Interviewer: The target is a serine/threonine protein kinase, with this sequence: MNAEAGSLPEFDRSGTAALERSGTAARCGPEVVAPEGVEAQTCVMARGKAVWGRVYYRNTTGEELRSVLTLMGPGGRTVELHCAPAAHDEPGTCETPRVPSSGTPGSATAIAEFMGAGPVEEAPLLLRAGSERAPGARG

The starting antibody Fv, its heavy (HC) and light (LC) chains each numbered sequentially, is: VH: QVQLVQSGAEVKKPGASVKVSCKAFGYSFGYQFTHWVRQAPGQGLEWVGWINTYDGQTNYAQKFQGRVTMTRDTSISTAYMELSRLRSDDTAVYYCARRGDKGVLKLIWGQGTMVTVSS VL: DIQMTQSPSSVSASVGDRVTIACRASESVYNNFNWYQQRPGKAPQLLIYAATLLNSGVPSRFSGSGSGTDFTLTINSLQPEDFATYYCQQTFITPYTFGGGTKLEIK

This is the structural model for those sequences.
């Protein structure tokens, strides 16, 4: 149920239908869970000649976090977006801007990284979620 | 703290190749990009490319396409940049950089590797 | 590629002065933006990342501001060790382009 975009418990079903109606394709990696209270699934999205990264997340840590979403686009270009996941038990999303491409997600990848709360210089990496199912991938 | 340590200075003849290493200490060498930047004497900074050290995917600046190869060896947490068919204008200090495991918003830089190309 | 245009290309100033260096990106880079200091013969040193955040060990007389396309580095109360070349860099989209540099010279 994680091949398509959506919210964590139900996003595959509702996100898939909305994506299909919009003509948007998605390729998503596995859900990743950190014991500190962060869950995420990272996807590459495509519509027409645009590609972008999207991460679905849930932040139950009680603190606003900082995250980086990186898209490795077609032609080897990378785009990074800094996000601030709010401390709600509701699903959230963060997206990179759209970049030009051939319109298929198969040639692009995305990675989301979530840091713990506190000073940026001290914040540990809590979670890394990629859009690909890589052999031997770390969580 | 992440620390990046690069190989030592190199002196090369035109037409040769050079391979610079960048070893990472103090973190896991997965899911991150190692960037390479150079600076010719008296000049500004110039991005060369990146390698995703997890899967080996690379991206090179157009200027270096066909002459640069970036690789990695995850077993020793080391990224490499090889530049071939060297010219005198490739003389520069070559830096590696990546985001740290803490403070992921900032780049951590290696100390630089001087590559001198002269006849 | 995103062009990064620094101004001025050089500044003459005295110890104690307030100096401002500008950098403009040809398209939005959000806050994915760094400032570096490079003293002669040394590697560049990160001063500011994410447009406004001081790197560890950087004196508080340095500050960064801006987002999107227009960014500013400010040095309050210039010190002798601040005479160097300063570079901006965007880290929004590769290639991670740099400004041409601003040389800060003693008057």
């Amino acid at each position: 149920m994680n091949a398509e975009a959506g919210s964590l418990p139900e996003f595959d079903r509702s996100g898939t239908a909305a994506l299909e109606r919009s003509g948007t394709a998605a390729r998503c990696g596995p859900e990743v869970v950190a014991p500190e209270g962060v869950e995420a699934q990272t996807c590459v999205m495509a519509r027409g000649k645009a590609v972008w990264g999207r991460v679905y997340y849930r932040n139950t840590t009680g603190e606003e976090l900082r995250s980086v979403l990186t898209l490795m686009g077609p032609g080897g270009r990378t785009v990074e977006l800094h996000c601030a996941p709010a401390a709600h038990d509701e699903p959230g999303t963060c997206e990179t801007p759209r970049v030009p491409s051939s319109g298929t997600p198969g040639s692009a990848t995305a990675i989301a990284e979530f840091m713990g709360a506190g000073p940026v210089e001290e914040a540990p990496l809590l979670l890394r979620a990629g859009s690909e199912r890589a052999p031997g991938a770390r969580g | 703290q992440v620390q990046l340590v690069q190989s030592g200075a190199e002196v090369k003849k035109p037409g040769a190749s050079v391979k610079v290493s960048c070893k990472a200490f103090g973190y896991s060498f997965g899911y991150q990009f190692t960037h390479w930047v150079r600076q010719a004497p008296g000049q500004g900074l110039e991005w060369v490319g990146w390698i995703n050290t997890y899967d080996g995917q690379t991206n090179y600046a157009q200027k270096f396409q066909g002459r640069v190869t970036m690789t990695r060896d995850t077993s020793i947490s080391t990224a490499y940049m090889e530049l071939s068919r060297l010219r005198s204008d490739d003389t520069a200090v070559y830096y590696c950089a990546r985001r740290g495991d803490k403070g992921v918003l900032k780049l951590i830089w290696g100390q630089g590797t001087m590559v001198t190309v002269s006849s | 590629d995103i062009q990064m245009t620094q101004s001025p290309s050089s500044v003459s100033a005295s110890v104690g002065d307030r100096v401002t260096i500008a950098c403009r990106a040809s398209e939005s880079v959000y806050n994915n933006f760094n400032w570096y200091q490079q003293r002669p013969g040394k590697a560049p040193q990160l001063l500011i990342y994410a447009a406004t955040l001081l790197n560890s060990g950087v004196p508080s007389r340095f500050s960064g501001s801006g987002s999107g396309t227009d960014f500013t580095l400010t040095i309050n109360s210039l010190q002798p060790e601040d005479f160097a070349t300063y570079y901006c860099q965007q880290t929004f989209i590769t290639p991670y382009t740099f400004g041409g540099g601003t040389k800060l010279e003693i008057k």

Designer: Every structure and binding outcome here is predicted from a model, not measured.

Interviewer: What happens with HC p.Tyr31Arg?

Designer: It is predicted to bind worse than the starting design. HC Tyr31, in CDR-H1, rests against the target's Ile111 and Arg128, with a backbone hydrogen bond to the latter. The new arginine cannot be placed reliably, but trading an aromatic ring for a positive charge near another arginine is plausibly unfavorable. Tyrosine stays.

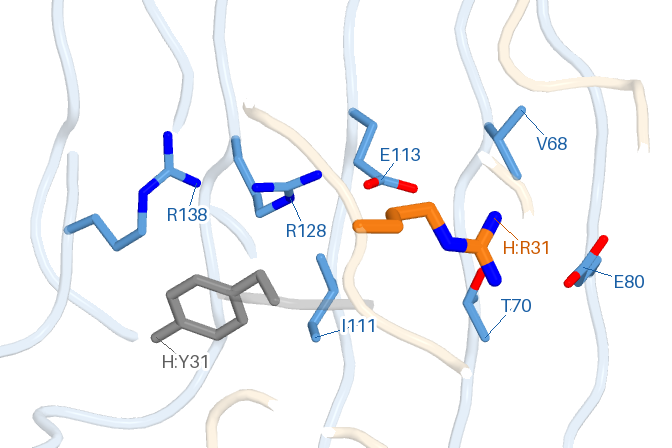
HC p.Tyr31Arg overlaid on the earlier pose, with the old side chain gray, the new one orange and target residues, including Ile111 and Arg128, blue. The close-ups each come from a single predicted structure, whose polar contacts are dashed; the text goes by what most predictions agree on, which may be fewer bonds.

Interviewer: And LC p.Thr91Ile, in CDR-L3?

Designer: That variant is predicted to bind far worse. The threonine only grazes the target's Glu80, and the isoleucine's position is uncertain, so the contacts don't explain such a large loss.

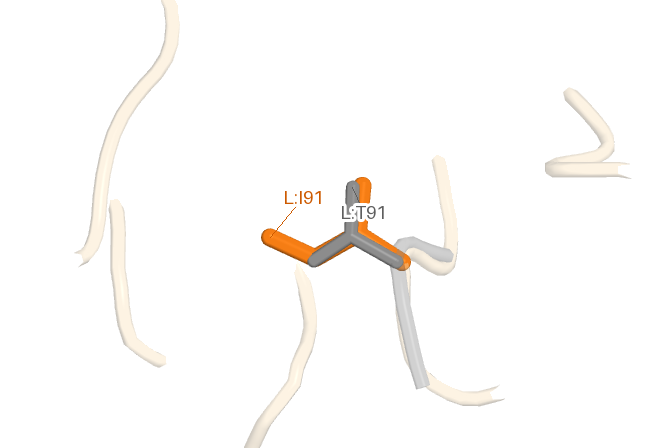
LC p.Thr91Ile, with no target residue near enough to be drawn.

Interviewer: What does HC p.Gln57Arg do?

Designer: It is predicted to bind better and becomes the best design so far. In CDR-H2, glutamine brushes the target's Met72 and Thr109, while arginine only brushes Ser107. CDR-H3 also loses contact with the target's Ala123, so these contacts offer no clear reason for the gain.

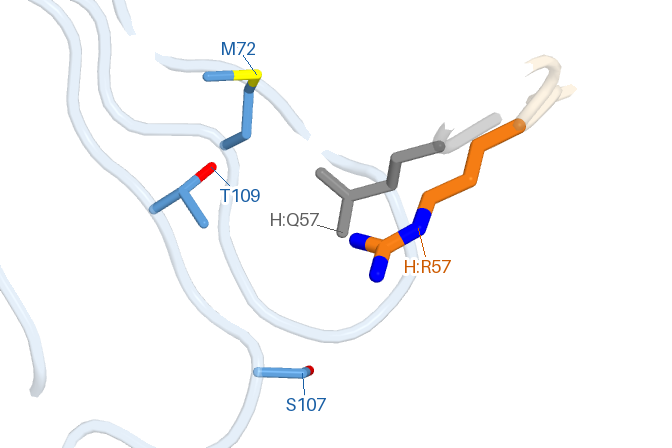
HC p.Gln57Arg beside the target's Met72, Ser107 and Thr109.

Interviewer: On that background, how does LC p.Asn32Ser fare?

Designer: It is predicted to bind worse, so asparagine stays. Either residue at this CDR-L1 position hydrogen-bonds to the backbone of the target's Glu80, but only asparagine also lies against His82. Serine is probably too short to do both.

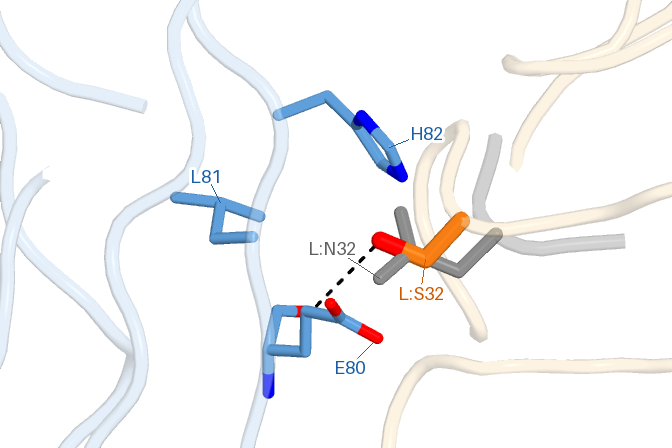
LC p.Asn32Ser with the target's Glu80, Leu81 and His82.

Interviewer: What about its neighbor, with LC p.Asn31Trp?

Designer: This one is also predicted to bind worse. Asparagine makes marginal contact with the target's His82 here, and the model gives tryptophan no dependable position. Its bulky ring may be hard to accommodate, though that is an inference.

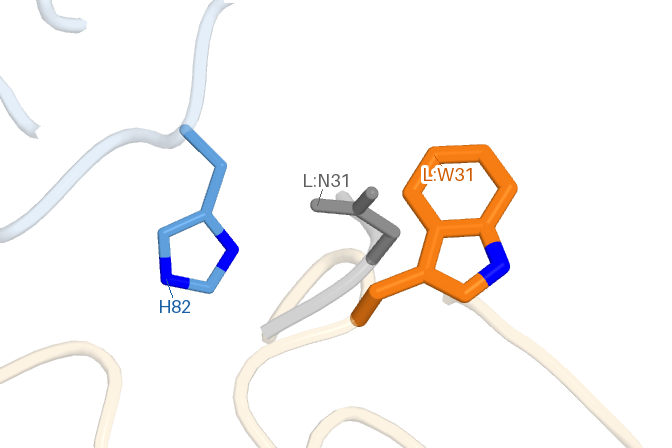
LC p.Asn31Trp near the target's His82.

Interviewer: How does HC p.Gly103Asn compare?

Designer: It is predicted to bind better and is carried forward. Glycine, in CDR-H3, makes a backbone hydrogen bond with the target's Val120; asparagine instead settles against Met115. LC Tyr49 trades contact with the target's Val120 for a hydrogen bond to Glu121, while LC Ser56 loses its bond to that glutamate. Having a side chain to meet the target may outweigh the losses.

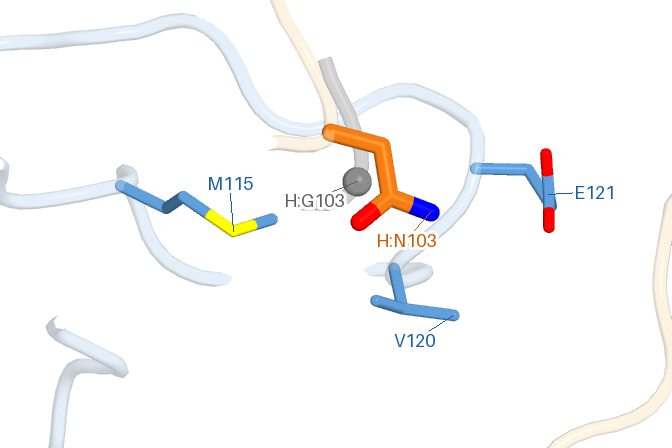
HC p.Gly103Asn among the target's Met115, Val120 and Glu121.

Interviewer: What comes of HC p.Asn52Phe/p.Val104Leu?

Designer: The pair is predicted to bind far better, and both replacements join the best design so far. HC Asn52, in CDR-H2, has no lasting target contact, whereas phenylalanine lies against the target's Met72 and Ile111, a nonpolar surface suited to a ring. In CDR-H3, leucine keeps valine's contacts with the target's Glu113 and Met115 but loses Val68. HC Trp50 and HC Arg57 also gain hydrogen bonds to the target's Thr78 and Thr109, respectively. The ring is an appealing explanation, but neither replacement is tested alone.

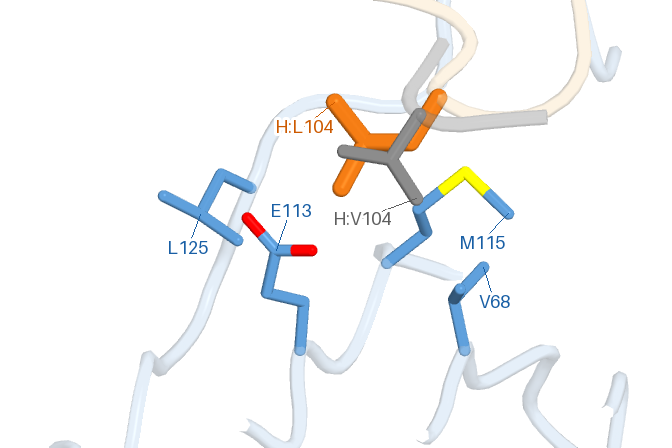
HC p.Val104Leu with the target's Val68, Glu113, Met115 and Leu125.

Interviewer: What is the result of LC p.Tyr30Phe?

Designer: Predicted binding is about the same, and tyrosine stays. Both rings sit against the target's Leu81 and Pro97, suggesting that the hydroxyl adds little at this CDR-L1 position.

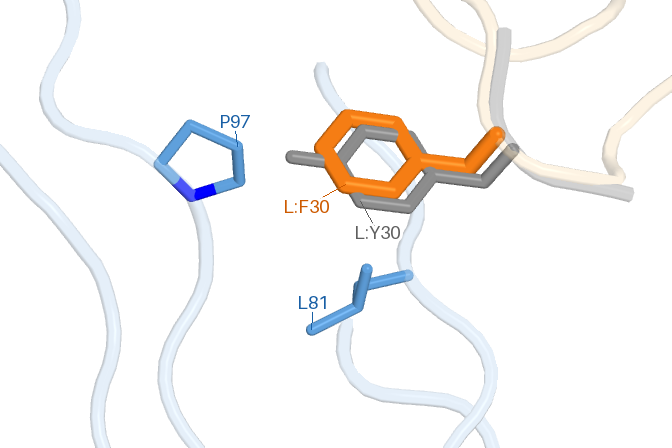
LC p.Tyr30Phe beside the target's Leu81 and Pro97.

Interviewer: And LC p.Asn32Leu/p.Phe92Glu?

Designer: That combination is predicted to bind far worse. Leucine touches the target's Glu80 but gives up asparagine's hydrogen bond to that backbone and its contact with His82. In CDR-L3, glutamate keeps the backbone bond to the target's Glu80 but loses phenylalanine's packing against Val79, Glu80 and Pro97. It also brings a negative charge near an acidic residue. Either replacement, or both, could be responsible.

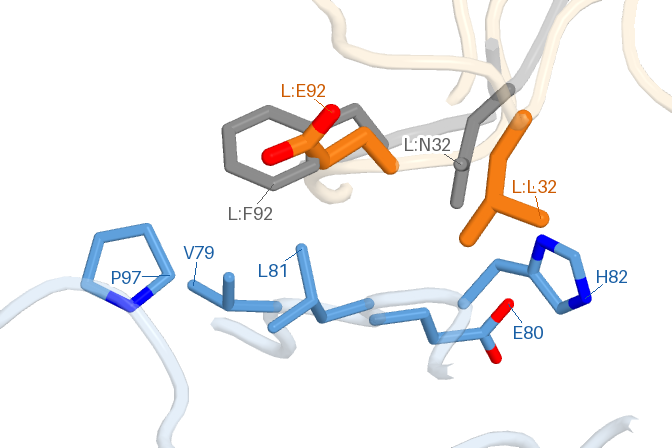
LC p.Asn32Leu/p.Phe92Glu with the target's Val79, Glu80, Leu81, His82 and Pro97.

Interviewer: How does HC p.Arg99Lys turn out?

Designer: It is predicted to bind about as well as the best design so far, which keeps arginine. From CDR-H3, arginine forms a salt bridge with the target's Glu113, while lysine pairs with Glu80. This acidic patch seems to accept either positive side chain.

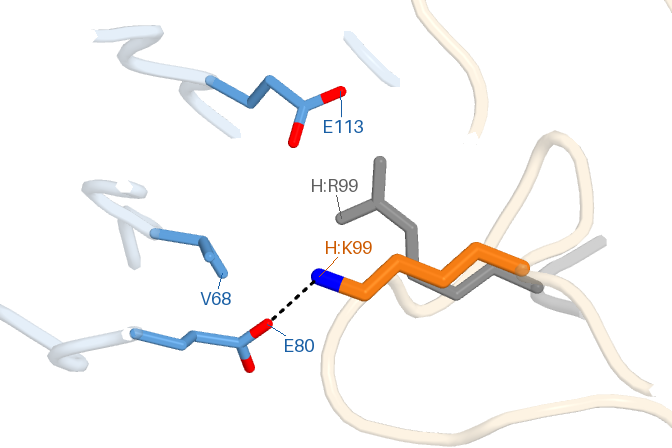
HC p.Arg99Lys near the target's Val68, Glu80 and Glu113.

Interviewer: What about HC p.Leu104Ser?

Designer: With serine, the design is predicted to bind worse. Leucine presses against the target's Glu113 and Met115, while serine scarcely reaches Met115. HC Lys102 also loses its salt bridge to the target's Glu122. A small polar side chain probably leaves this surface poorly covered, so leucine remains.

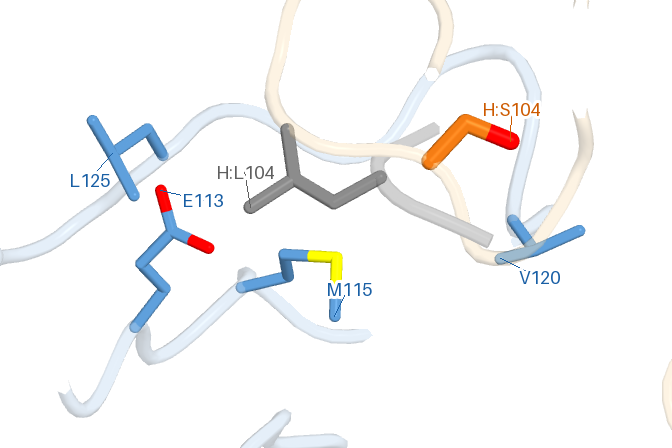
HC p.Leu104Ser with the target's Glu113, Met115, Val120 and Leu125.

Interviewer: Where does LC p.Asn31Asp land?

Designer: Predicted binding is essentially unchanged, and the replacement is not kept. Both side chains hydrogen-bond to the target's His82, and aspartate also leans against it. LC Asn32 gains hydrogen bonds to the target's Glu80 and His82, a reminder that extra contacts need not improve a design.

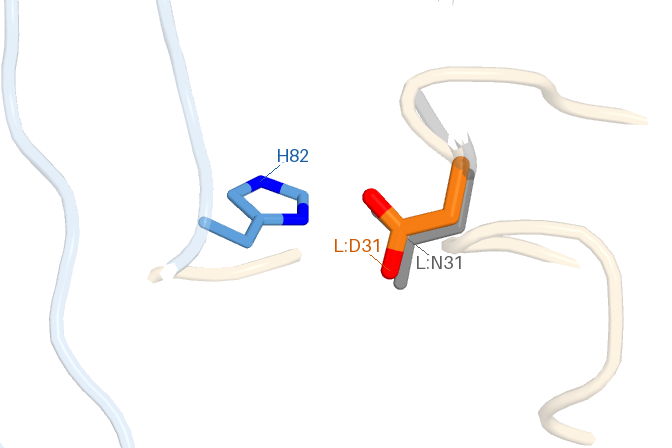
LC p.Asn31Asp beside the target's His82.

Interviewer: And LC p.Thr91Ser?

Designer: It is predicted to bind much the same, so threonine stays. Both residues only skim the target's Glu80, while a hydrogen bond to its His82 passes from LC Asn31 to LC Asn32. Given the isoleucine result, this position may need a small or hydroxyl-bearing residue, perhaps to support the loop.

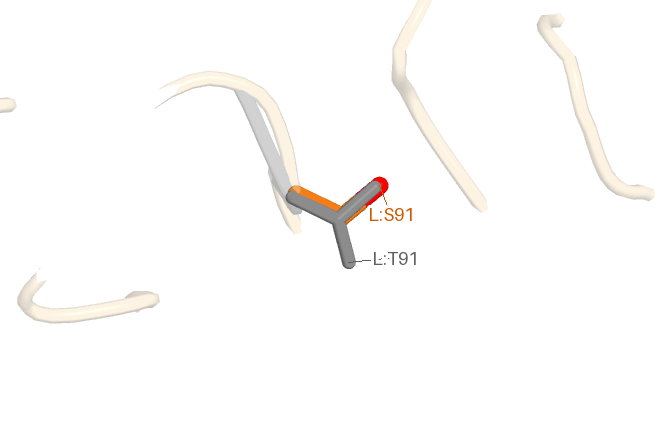
LC p.Thr91Ser, with no target residue close enough to show.

Interviewer: What happens with HC p.Asn103Asp/LC p.Phe92Leu?

Designer: This variant is predicted to bind worse. In the best design so far, HC Asn103 touches the target's Val120 and Glu121, hydrogen-bonding to Glu121 and the Ala123 backbone. Aspartate keeps only the Val120 contact and adds a salt bridge to the target's Arg66. On the light chain, leucine keeps the target's Val79 and the Glu80 backbone bond, and adds Leu81, but loses packing against Glu80 and Pro97. Repulsion from the target's nearby glutamates and loss of the ring are both plausible causes, and this variant cannot separate them.

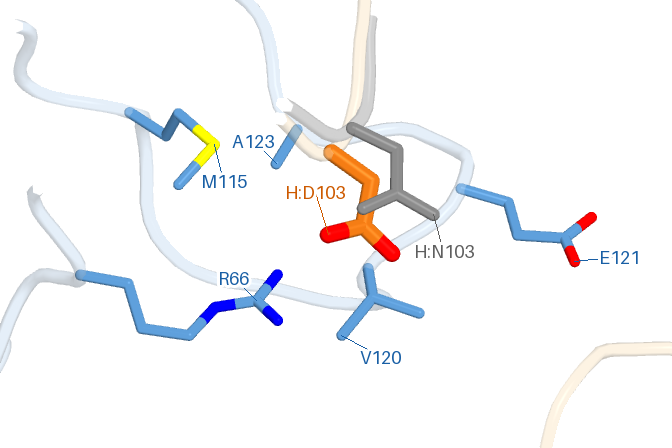
HC p.Asn103Asp among the target's Arg66, Met115, Val120, Glu121 and Ala123.

Interviewer: How does LC p.Leu53Ile do?

Designer: There is no appreciable change in predicted binding, and leucine stays. In CDR-L2, leucine rests on the target's Val120, which isoleucine hardly reaches. Close packing here appears to matter little.

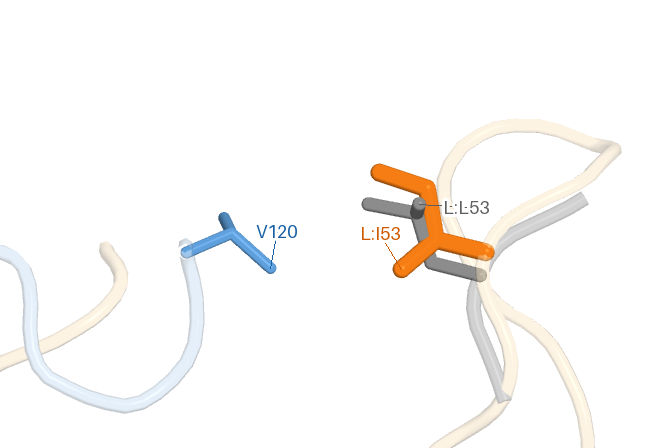
LC p.Leu53Ile near the target's Val120.

Interviewer: What about LC p.Thr94Glu?

Designer: It is predicted to bind far worse. Both residues, in CDR-L3, make backbone hydrogen bonds with the target's Arg77 and Thr78 and lie against Thr78. Threonine's side chain also bonds to that residue's backbone, whereas glutamate bonds to its side chain, and HC Trp50 loses its own bond there. Threonine may fit this target strand more precisely, but the contacts only partly explain the size of the loss.

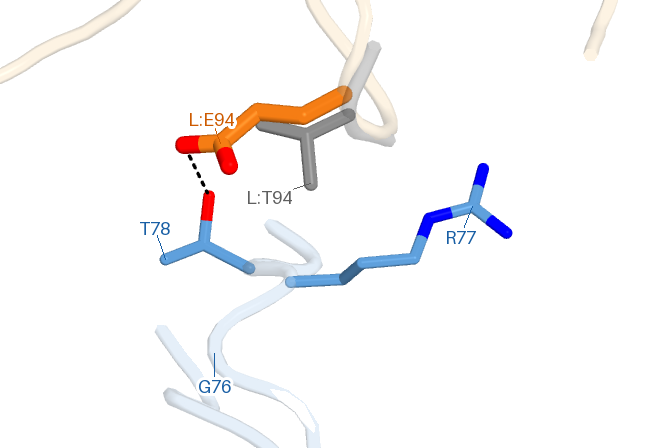
LC p.Thr94Glu alongside the target's Gly76, Arg77 and Thr78.

Interviewer: And LC p.Tyr30Leu?

Designer: It is predicted to bind about equally well and is not adopted. Tyrosine covers the target's Leu81 and Pro97, while leucine just grazes Leu81. New heavy-chain contacts with the target's Gly75, Gly76 and Thr78 may compensate, or the ring may simply contribute little.

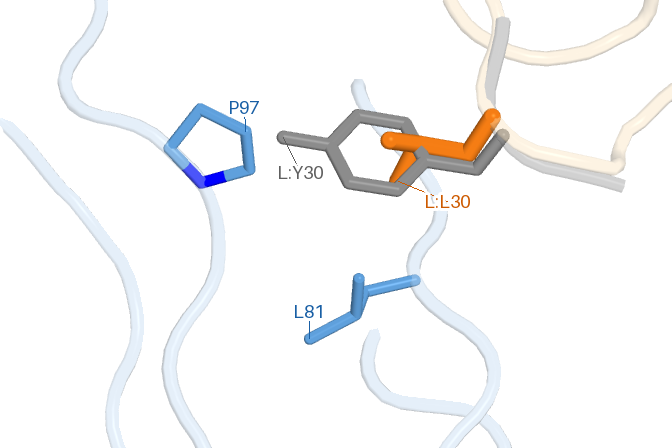
LC p.Tyr30Leu with the target's Leu81 and Pro97.

Interviewer: Which design ranks best overall?

Designer: The one carrying HC p.Asn52Phe/p.Gln57Arg/p.Gly103Asn/p.Val104Leu, with the light chain unchanged. It is predicted to bind far better than the start, and its sequence is: VH: QVQLVQSGAEVKKPGASVKVSCKAFGYSFGYQFTHWVRQAPGQGLEWVGWIFTYDGRTNYAQKFQGRVTMTRDTSISTAYMELSRLRSDDTAVYYCARRGDKNLLKLIWGQGTMVTVSS VL: DIQMTQSPSSVSASVGDRVTIACRASESVYNNFNWYQQRPGKAPQLLIYAATLLNSGVPSRFSGSGSGTDFTLTINSLQPEDFATYYCQQTFITPYTFGGGTKLEIK

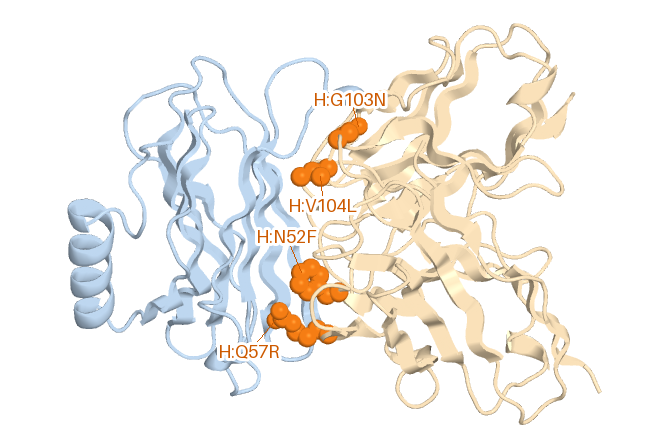
The final complex, with the target pale blue, the binder pale orange and side chains that differ from the start as orange spheres.

Interviewer: So what does this target want from a binder?

Designer: The predictions favor nonpolar cover for the target's Met72, Ile111 and Met115, supplied by HC Tyr31 and the jointly introduced HC Phe52 and HC Leu104. They prefer asparagine to glycine at HC 103, and arginine to glutamine at HC 57, which pairs with the target's Glu132 in the final model. Positive side chains also meet the target's glutamates at HC 99, 102 and 106, with arginine or lysine serving at HC 99.

Along the target strand from Arg77 to His82, the predictions favor keeping LC Asn32 and LC Thr94 for hydrogen bonds to the backbone. They probably favor the ring of LC Phe92 too, though it is only replaced in pairs. LC 30 and LC 53 tolerate the nonpolar alternatives tried, LC 31 accepts aspartate, and LC 91 accepts serine.

The predictions argue against arginine at HC 31, tryptophan at LC 31, serine at HC 104 or LC 32, and especially isoleucine at LC 91 or glutamate at LC 94.